# Nanobody variants against thioredoxin TrxA

Target, bacterial thioredoxin TrxA: MVDYWAEWCGPCKMIAPVLDEVARDYQGKLKVCKLNIDENQDTPPKYGVRGIPTLMLFKDGNVEATKVGALSKSQLAAFLDANI

Starting binder, a 124-residue nanobody: QVQLVESGGGLVQAGDSLRVSCAGSGFTFSIRALGWFRQAPGKEREFVASISSGGSPNYADSVRGRFTISRDNAESMMYLQMNSLKPEDTAVYYCAAAEDEPFVVPLEPAYDYWGQGTQVTVSS

Folding the sequences together gives this model.
């Protein structure tokens, strides 16, 4: 799963600790990666990212699901469980 | 008919301050996320600052601490106060509006309405 974020993004900072917990809880089932949009400007447009934070789930190199906006841990777990 | 009109651009010296304004019409200003973007000659347009419908600001690192975004929903105005201006701030400044969603900061492709721009020139 890829987290699209920026240093200046308030909602992105809200979800950061939630992502750290999920990365531990889903170890071996899911790889959580972060993409700083200021340091990688070509990838967000390629995948149609229009807002941050955006969580994009990849399976075998293809986009499986996308969730936009800051989430609670329970919302994120529900999203992952529905799509893994 | 949606319109955004920038004003207040001009020529200033390095270290000066300048305030640019954006007047909105033809849409409900108070429910929109608003942004300032700029484009220097020969460069791609870049993010400067944004403000949510609730008044939460975001700033690019290059302007944080020097620029202040604000909005006046009663007058349908957005402002960018630019302090400690540098020659590198020379650009056409565009105001823009996007749909505001909770816990989402819109990126440039999400901005549906754009002004024509106002020139800001900072001489050394």
């Amino acid at each position: 799963m890829v987290d699209y974020w920026a240093e200046w993004c308030g909602p992105c900072k809200m979800i950061a600790p939630v992502l750290d917990e999920v990365a531990r809880d889903y170890q071996g089932k899911l790889k959580v990666c972060k993409l700083n949009i200021d340091e990688n400007q070509d990838t967000p447009p390629k995948y149609g990212v229009r807002g941050i934070p955006t969580l994009m789930l990849f399976k075998d190199g293809n986009v499986e699901a996308t969730k936009v906006g800051a989430l609670s841990k329970s919302q994120l777990a529900a999203f992952l469980d529905a799509n893994i | 008919q949606v319109q955004l009109v920038e004003s207040g651009g001009g020529l200033v010296q390095a270290g000066d301050s300048l305030r640019v304004s954006c007047a909105g019409s033809g849409f409900t200003f108070s429910i929109r996320a608003l942004g300032w973007f700029r484009q220097a000659p020969g460069k791609e347009r870049e993010f400067v600052a944004s403000i949510s419908s609730g008044g939460s600001p975001n700033y690019a690192d290059s302007v944080r601490g020097r620029f202040t975004i604000s909005r006046d929903n009663a007058e349908s105005m957005m402002y960018l106060q630019m302090n400690s201006l540098k020659p590198e701030d020379t650009a056409v400044y565009y105001c823009a509006a996007a749909e505001d969603e909770p816990f989402v900061v819109p990126l440039e492709p999400a901005y549906d309405y754009w002004g024509q721009g106002t020139q800001v020139t900072v001489s050394s």

The site covered the target's active-site region around Trp8, Cys9 and Pro11, together with Ile37 and two loop segments, Val49 to Pro53 and Gly69 to Ala70. Numbering is sequential along each chain rather than by an antibody scheme. All structures and binding effects here were computed, and no binder was made or tested.

The starting nanobody engaged mainly through CDR3, whose Phe103, Val105 and Leu107 formed backbone hydrogen bonds with target Ala70, Ile52 and Arg50, respectively. Binder Val104 lay against target Gly51 and Val68, while Pro109 and Ala110 met target Arg50. Outside CDR3, binder Phe47 and Asn58 rested on target Trp8. This design was the first running best.

## N58Y/E101I/F103S

Predicted binding was stronger with N58Y/E101I/F103S, which became the running best. In CDR2, Tyr58 kept asparagine's contact with target Trp8 and also reached Pro11, a surface suited to an aromatic ring. Binder Ser103 gave up phenylalanine's contact with target Met14 but still touched Ala70 and hydrogen-bonded to its backbone. Position 101 had no steady contact before or after, and binder Val105 lost its contact with target Cys9. No single mutation could be credited.

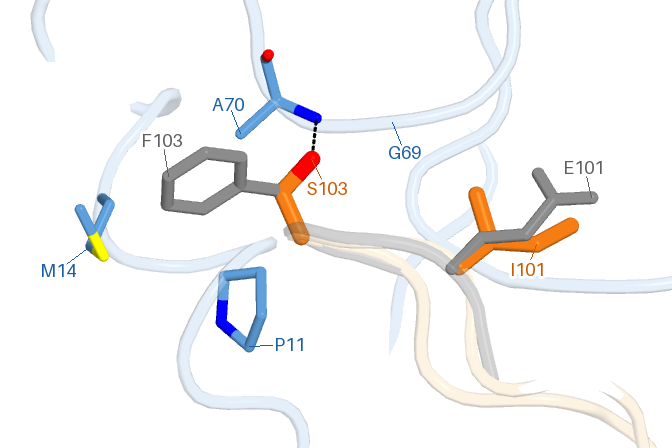
F103S and E101I near target Pro11, Met14 and Ala70, with old side chains gray, new ones orange and target residues blue. Only one of the repeated predictions is pictured each time, with dashes for its possible hydrogen bonds; a bond that most other predictions lack is treated as absent in the text.

## S103G

S103G left the modelled interaction about the same and was not kept. Glycine lost serine's packing against target Ala70 but made a backbone hydrogen bond to it, and binder Val105 regained target Cys9. The serine side chain therefore seemed dispensable.

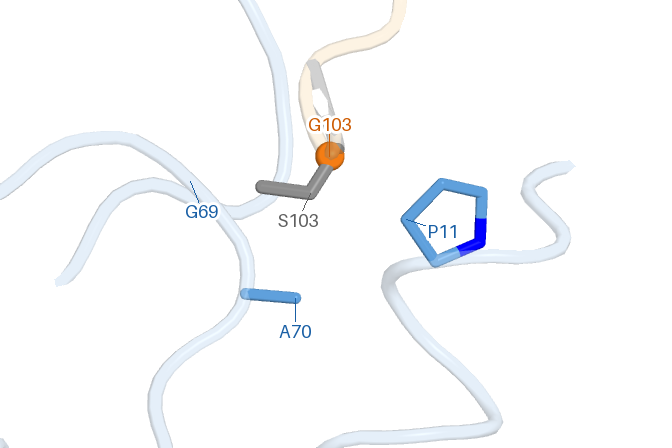
S103G beside target Pro11, Gly69 and Ala70.

## Y58Q/L107Y

The modelled interaction got weaker with Y58Q/L107Y. Binder Gln58 traded packing on target Trp8 and Pro11 for a hydrogen bond to the Gly10 backbone. Binder Tyr107 reached target Trp8 and Val49, hydrogen-bonding to the latter, but lost leucine's contact with Ile52 and its backbone bond to Arg50. Like charges also drew close: binder Asp61 to target Glu7, and binder Arg64 to target Lys13. The new contacts apparently did not make up for these changes.

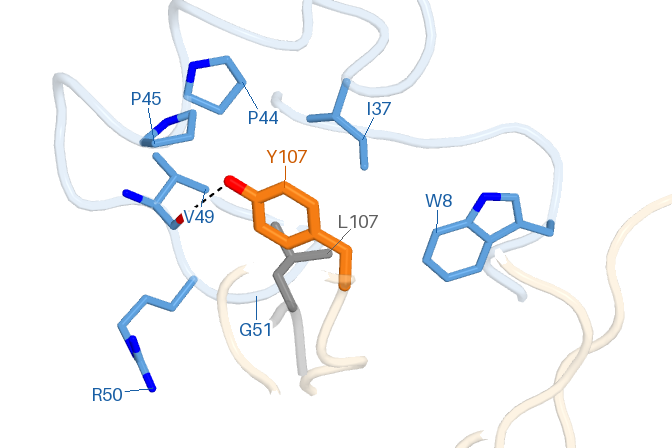
L107Y among target Trp8, Ile37, Val49, Arg50 and Gly51.

## S103P/V105P/D112A

S103P/V105P/D112A was predicted to weaken binding greatly, and no reliable pose emerged. Binder Ser103 and Val105 had been hydrogen-bonded to target Ala70 and Ile52, whereas Asp112 only grazed Arg50. Proline lacks an amide hydrogen and restricts the backbone, so two of them may have disrupted the pairing of CDR3 with the target.

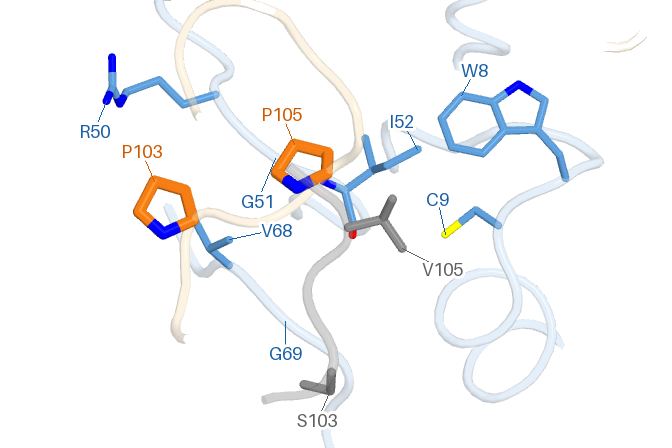
V105P and S103P laid onto the earlier pose, near target Trp8, Cys9, Ile52 and Gly69.

## P106N

P106N alone made predicted binding much weaker, leaving the pose uncertain. Binder Pro106 had only brushed target Arg50 and Gly51, so lost contacts explained little. Its rigid ring probably held the neighbouring Val105 and Leu107 in position.

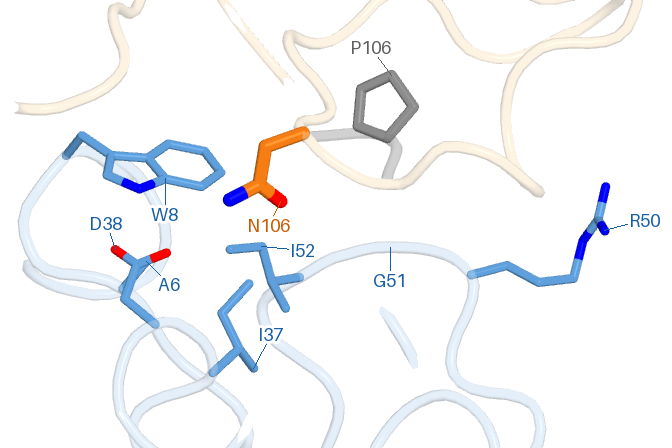
P106N superimposed on the earlier pose, near target Trp8, Arg50 and Gly51.

## L107S

With L107S, the modelled interaction got much weaker and the nanobody could not be placed reliably. Binder Leu107 had packed against target Ile37, Arg50, Gly51 and Ile52. A short, polar serine would likely leave the surface between those two isoleucines uncovered.

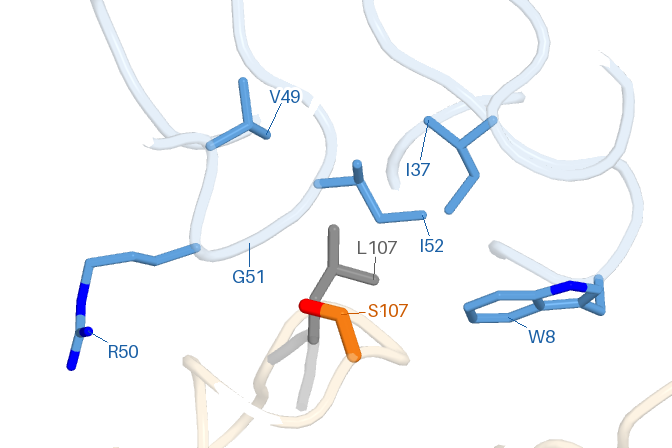
L107S laid onto the earlier pose, facing target Ile37, Arg50, Gly51 and Ile52.

## Y59D/P109L/A110Y

Predicted binding fell sharply for Y59D/P109L/A110Y, with no dependable pose. The backbone of binder Pro109 had hydrogen-bonded to target Arg50, and Ala110 had packed against the same residue. Larger side chains could have disturbed that fit, although the new charge at binder position 59, on the fringe of target Trp8, may also have contributed.

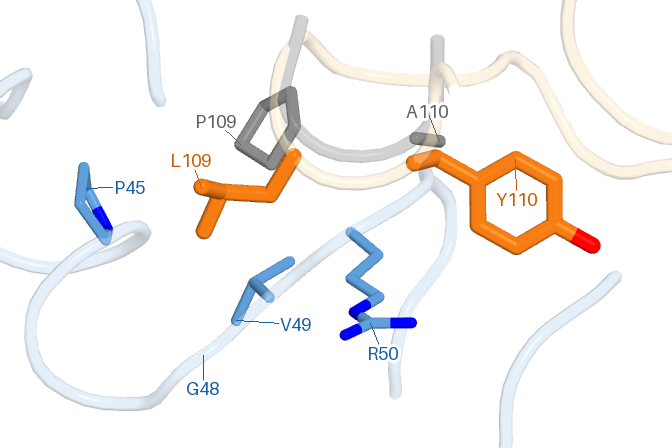
P109L and A110Y near target Pro45, Val49 and Arg50.

## Y58L/S103Y/P106Q

Y58L/S103Y/P106Q gave far weaker predicted binding and an unresolved pose. It removed the binder's ring from target Trp8 and Pro11, added bulk beside target Ala70 and replaced binder Pro106. Given the P106N result, losing the proline might have been enough by itself.

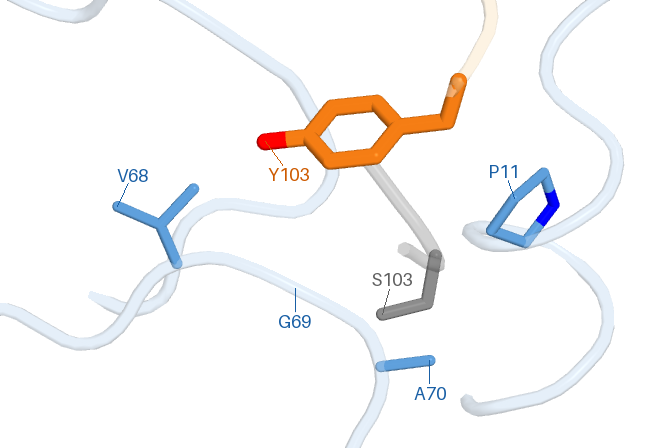
S103Y placed on the earlier pose, near target Pro11, Gly69 and Ala70.

## Y58N/V105W/D112Q

The modelled interaction was far weaker for Y58N/V105W/D112Q, which had no trustworthy pose. Binder Asn58 had been compatible with a pose in the starting design, and Asp112 was peripheral. Suspicion thus fell on tryptophan, perhaps too large for valine's place against target Trp8 and Pro11.

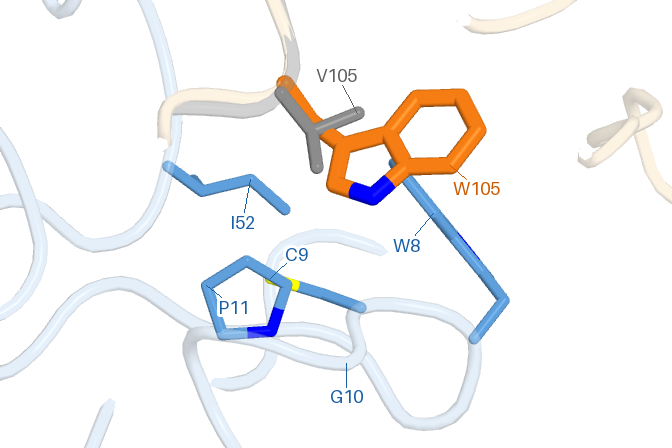
V105W beside target Trp8, Cys9, Pro11 and Ile52.

## V105F/A110W

V105F/A110W was also predicted to weaken binding severely, again without a clear pose. Both mutations put aromatic rings where small binder side chains had packed, Val105 against target Trp8 and Pro11, and Ala110 against Arg50. Crowding at either position was plausible.

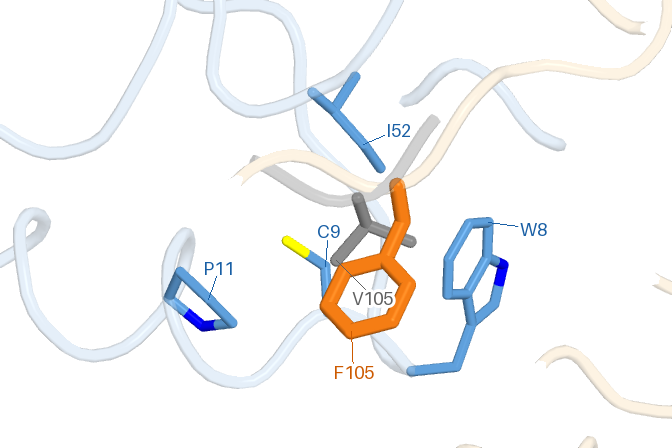
V105F beside target Trp8, Cys9, Pro11 and Ile52.

## Y59A

Y59A was predicted to strengthen binding and was carried into the running best. Tyrosine and alanine alike made only glancing contact with target Trp8 from this CDR2 position. Binder Val105 regained target Cys9, but that had also happened with S103G for no gain, so the contacts did not readily explain the result.

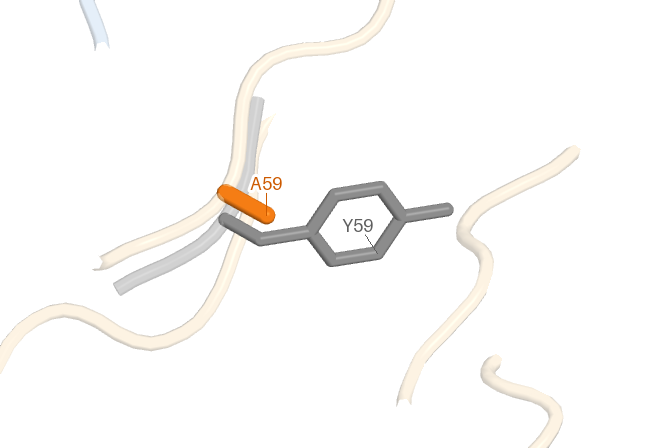
Y59A, with no target residue close enough to be drawn.

## Y58F/S103G/V104M

Predicted binding was weaker with Y58F/S103G/V104M. Binder Phe58 still covered target Trp8 and Pro11, and Met104 still met Gly51 and Val68. Binder Gly103 kept only its backbone bond to target Ala70, and Val105 lost Cys9. Since S103G had been neutral earlier, the missing tyrosine hydroxyl or the longer, more flexible methionine seemed the likelier cause.

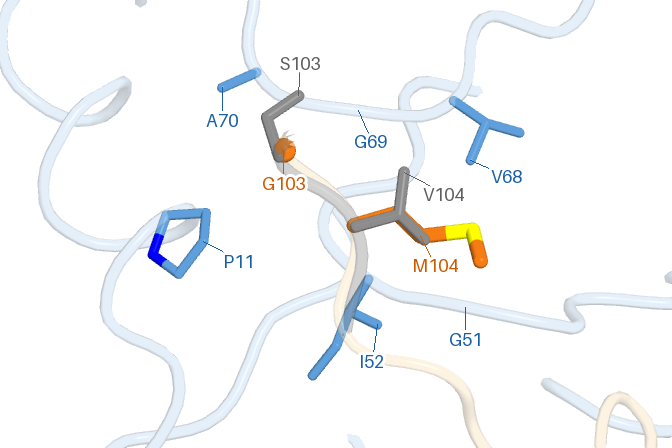
S103G and V104M near target Gly51, Val68 and Ala70.

## A59S/V105I

A59S/V105I made no appreciable difference to predicted binding, so the running best stayed. Binder Ser59 remained marginal to target Trp8. Binder Ile105 reproduced valine's packing on target Trp8, Cys9 and Pro11 and its backbone bond to Ile52, suggesting room for one more carbon on a β-branched side chain.

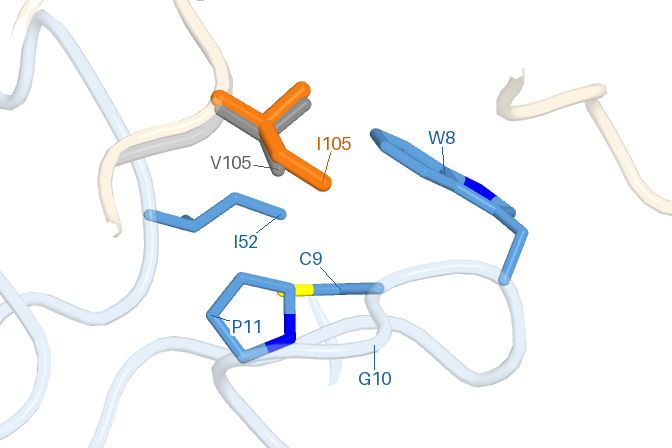
V105I against target Trp8, Cys9, Pro11 and Ile52.

## T28I/I31R

The modelled interaction got stronger with T28I/I31R, and both mutations joined the running best. Neither CDR1 position touched the target steadily before or after, so the contacts offered no explanation.

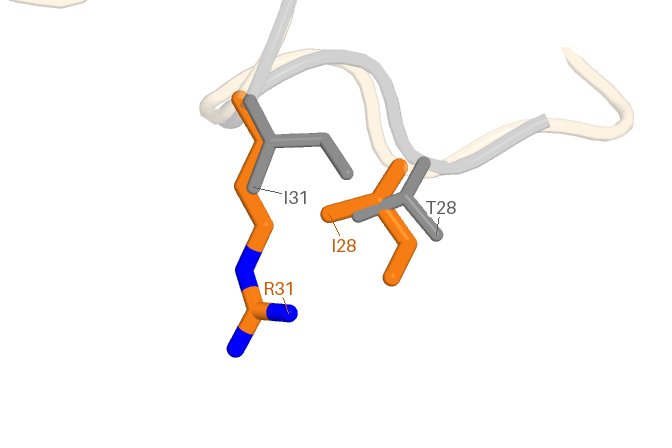
T28I and I31R, with no target residue near enough to be shown.

## Y58I/P106L

Y58I/P106L was predicted to weaken binding substantially. Binder Ile58 retained target Trp8 but no longer reached Pro11, while Leu106, like proline, scarcely touched Arg50 and Gly51. Elsewhere, binder Leu107 gained target Val49, and Ser103 lost its packing on Ala70. These shifts were consistent with CDR3 settling differently without its proline, though the loss of the aromatic ring could share the blame.

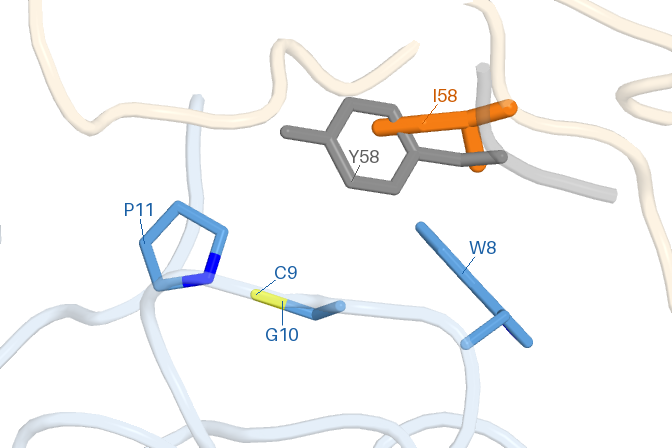
Y58I near target Trp8, Gly10 and Pro11.

## S103R

Predicted binding was much weaker with S103R, and no convincing pose remained. Binder Ser103 had sat against target Ala70, bonded to its backbone. Size alone seemed an incomplete explanation, because phenylalanine had been accommodated in the starting design. Arginine's charge may have suited this largely nonpolar spot poorly.

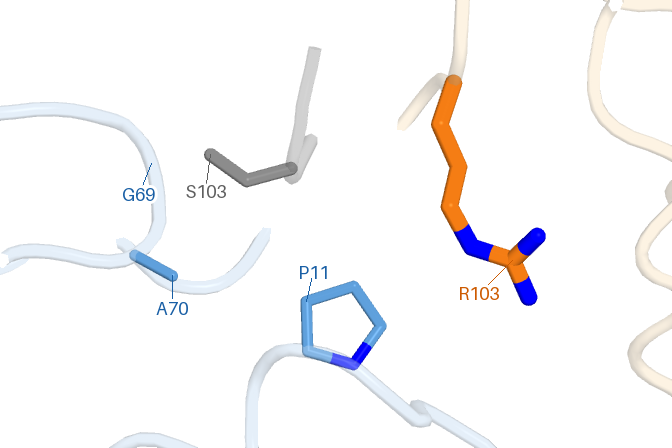
S103R overlaid on the earlier pose, near target Pro11, Gly69 and Ala70.

## Final design

The best design overall carried T28I/I31R/N58Y/Y59A/E101I/F103S: QVQLVESGGGLVQAGDSLRVSCAGSGFIFSRRALGWFRQAPGKEREFVASISSGGSPYAADSVRGRFTISRDNAESMMYLQMNSLKPEDTAVYYCAAAEDIPSVVPLEPAYDYWGQGTQVTVSS

Its predicted binding was far stronger than that of the starting nanobody, with moderate confidence in the modelled interface. Two like-charge pairs were present: binder Asp61 near target Asp38, and binder Arg64 near target Lys13.

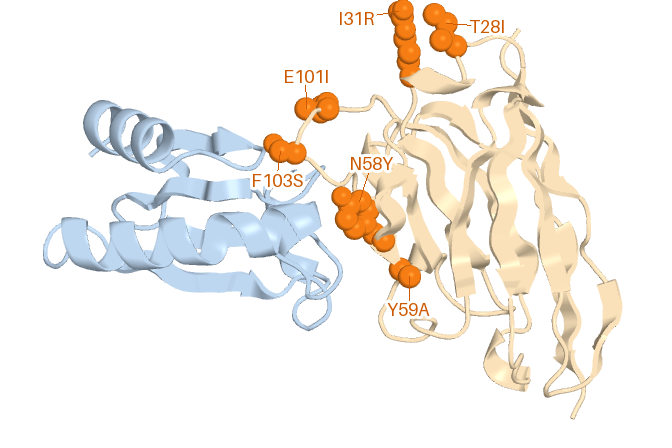
The final complex, with the target pale blue, the binder pale orange and side chains differing from the start as orange spheres.

## What the target wanted from a binder

The predictions favored a CDR3 that hydrogen-bonded to the target backbone at Ala70, Ile52 and Arg50 through binder positions 103, 105 and 107. They favored serine or glycine at 103, valine or isoleucine at 105, and leucine at 107 to cover target Ile37 and Ile52. Binder Pro106 mattered despite its minimal contact, probably by shaping the loop. Val104, Pro109 and Ala110 looked worth keeping, though they were only changed alongside other positions.

Outside CDR3, the best models had binder Phe47 on target Trp8, Tyr58 spanning Trp8 and Pro11, and a small residue at 59. The CDR1 pair Ile28 and Arg31 was favored for reasons the contacts did not reveal.

The clearest changes to avoid, each predicted to be damaging alone, were arginine at 103, asparagine at 106 and serine at 107. Prolines at 103 and 105, and aromatic rings at 105, 107 or 110, also accompanied weaker predicted binding, but only ever in combination with other mutations.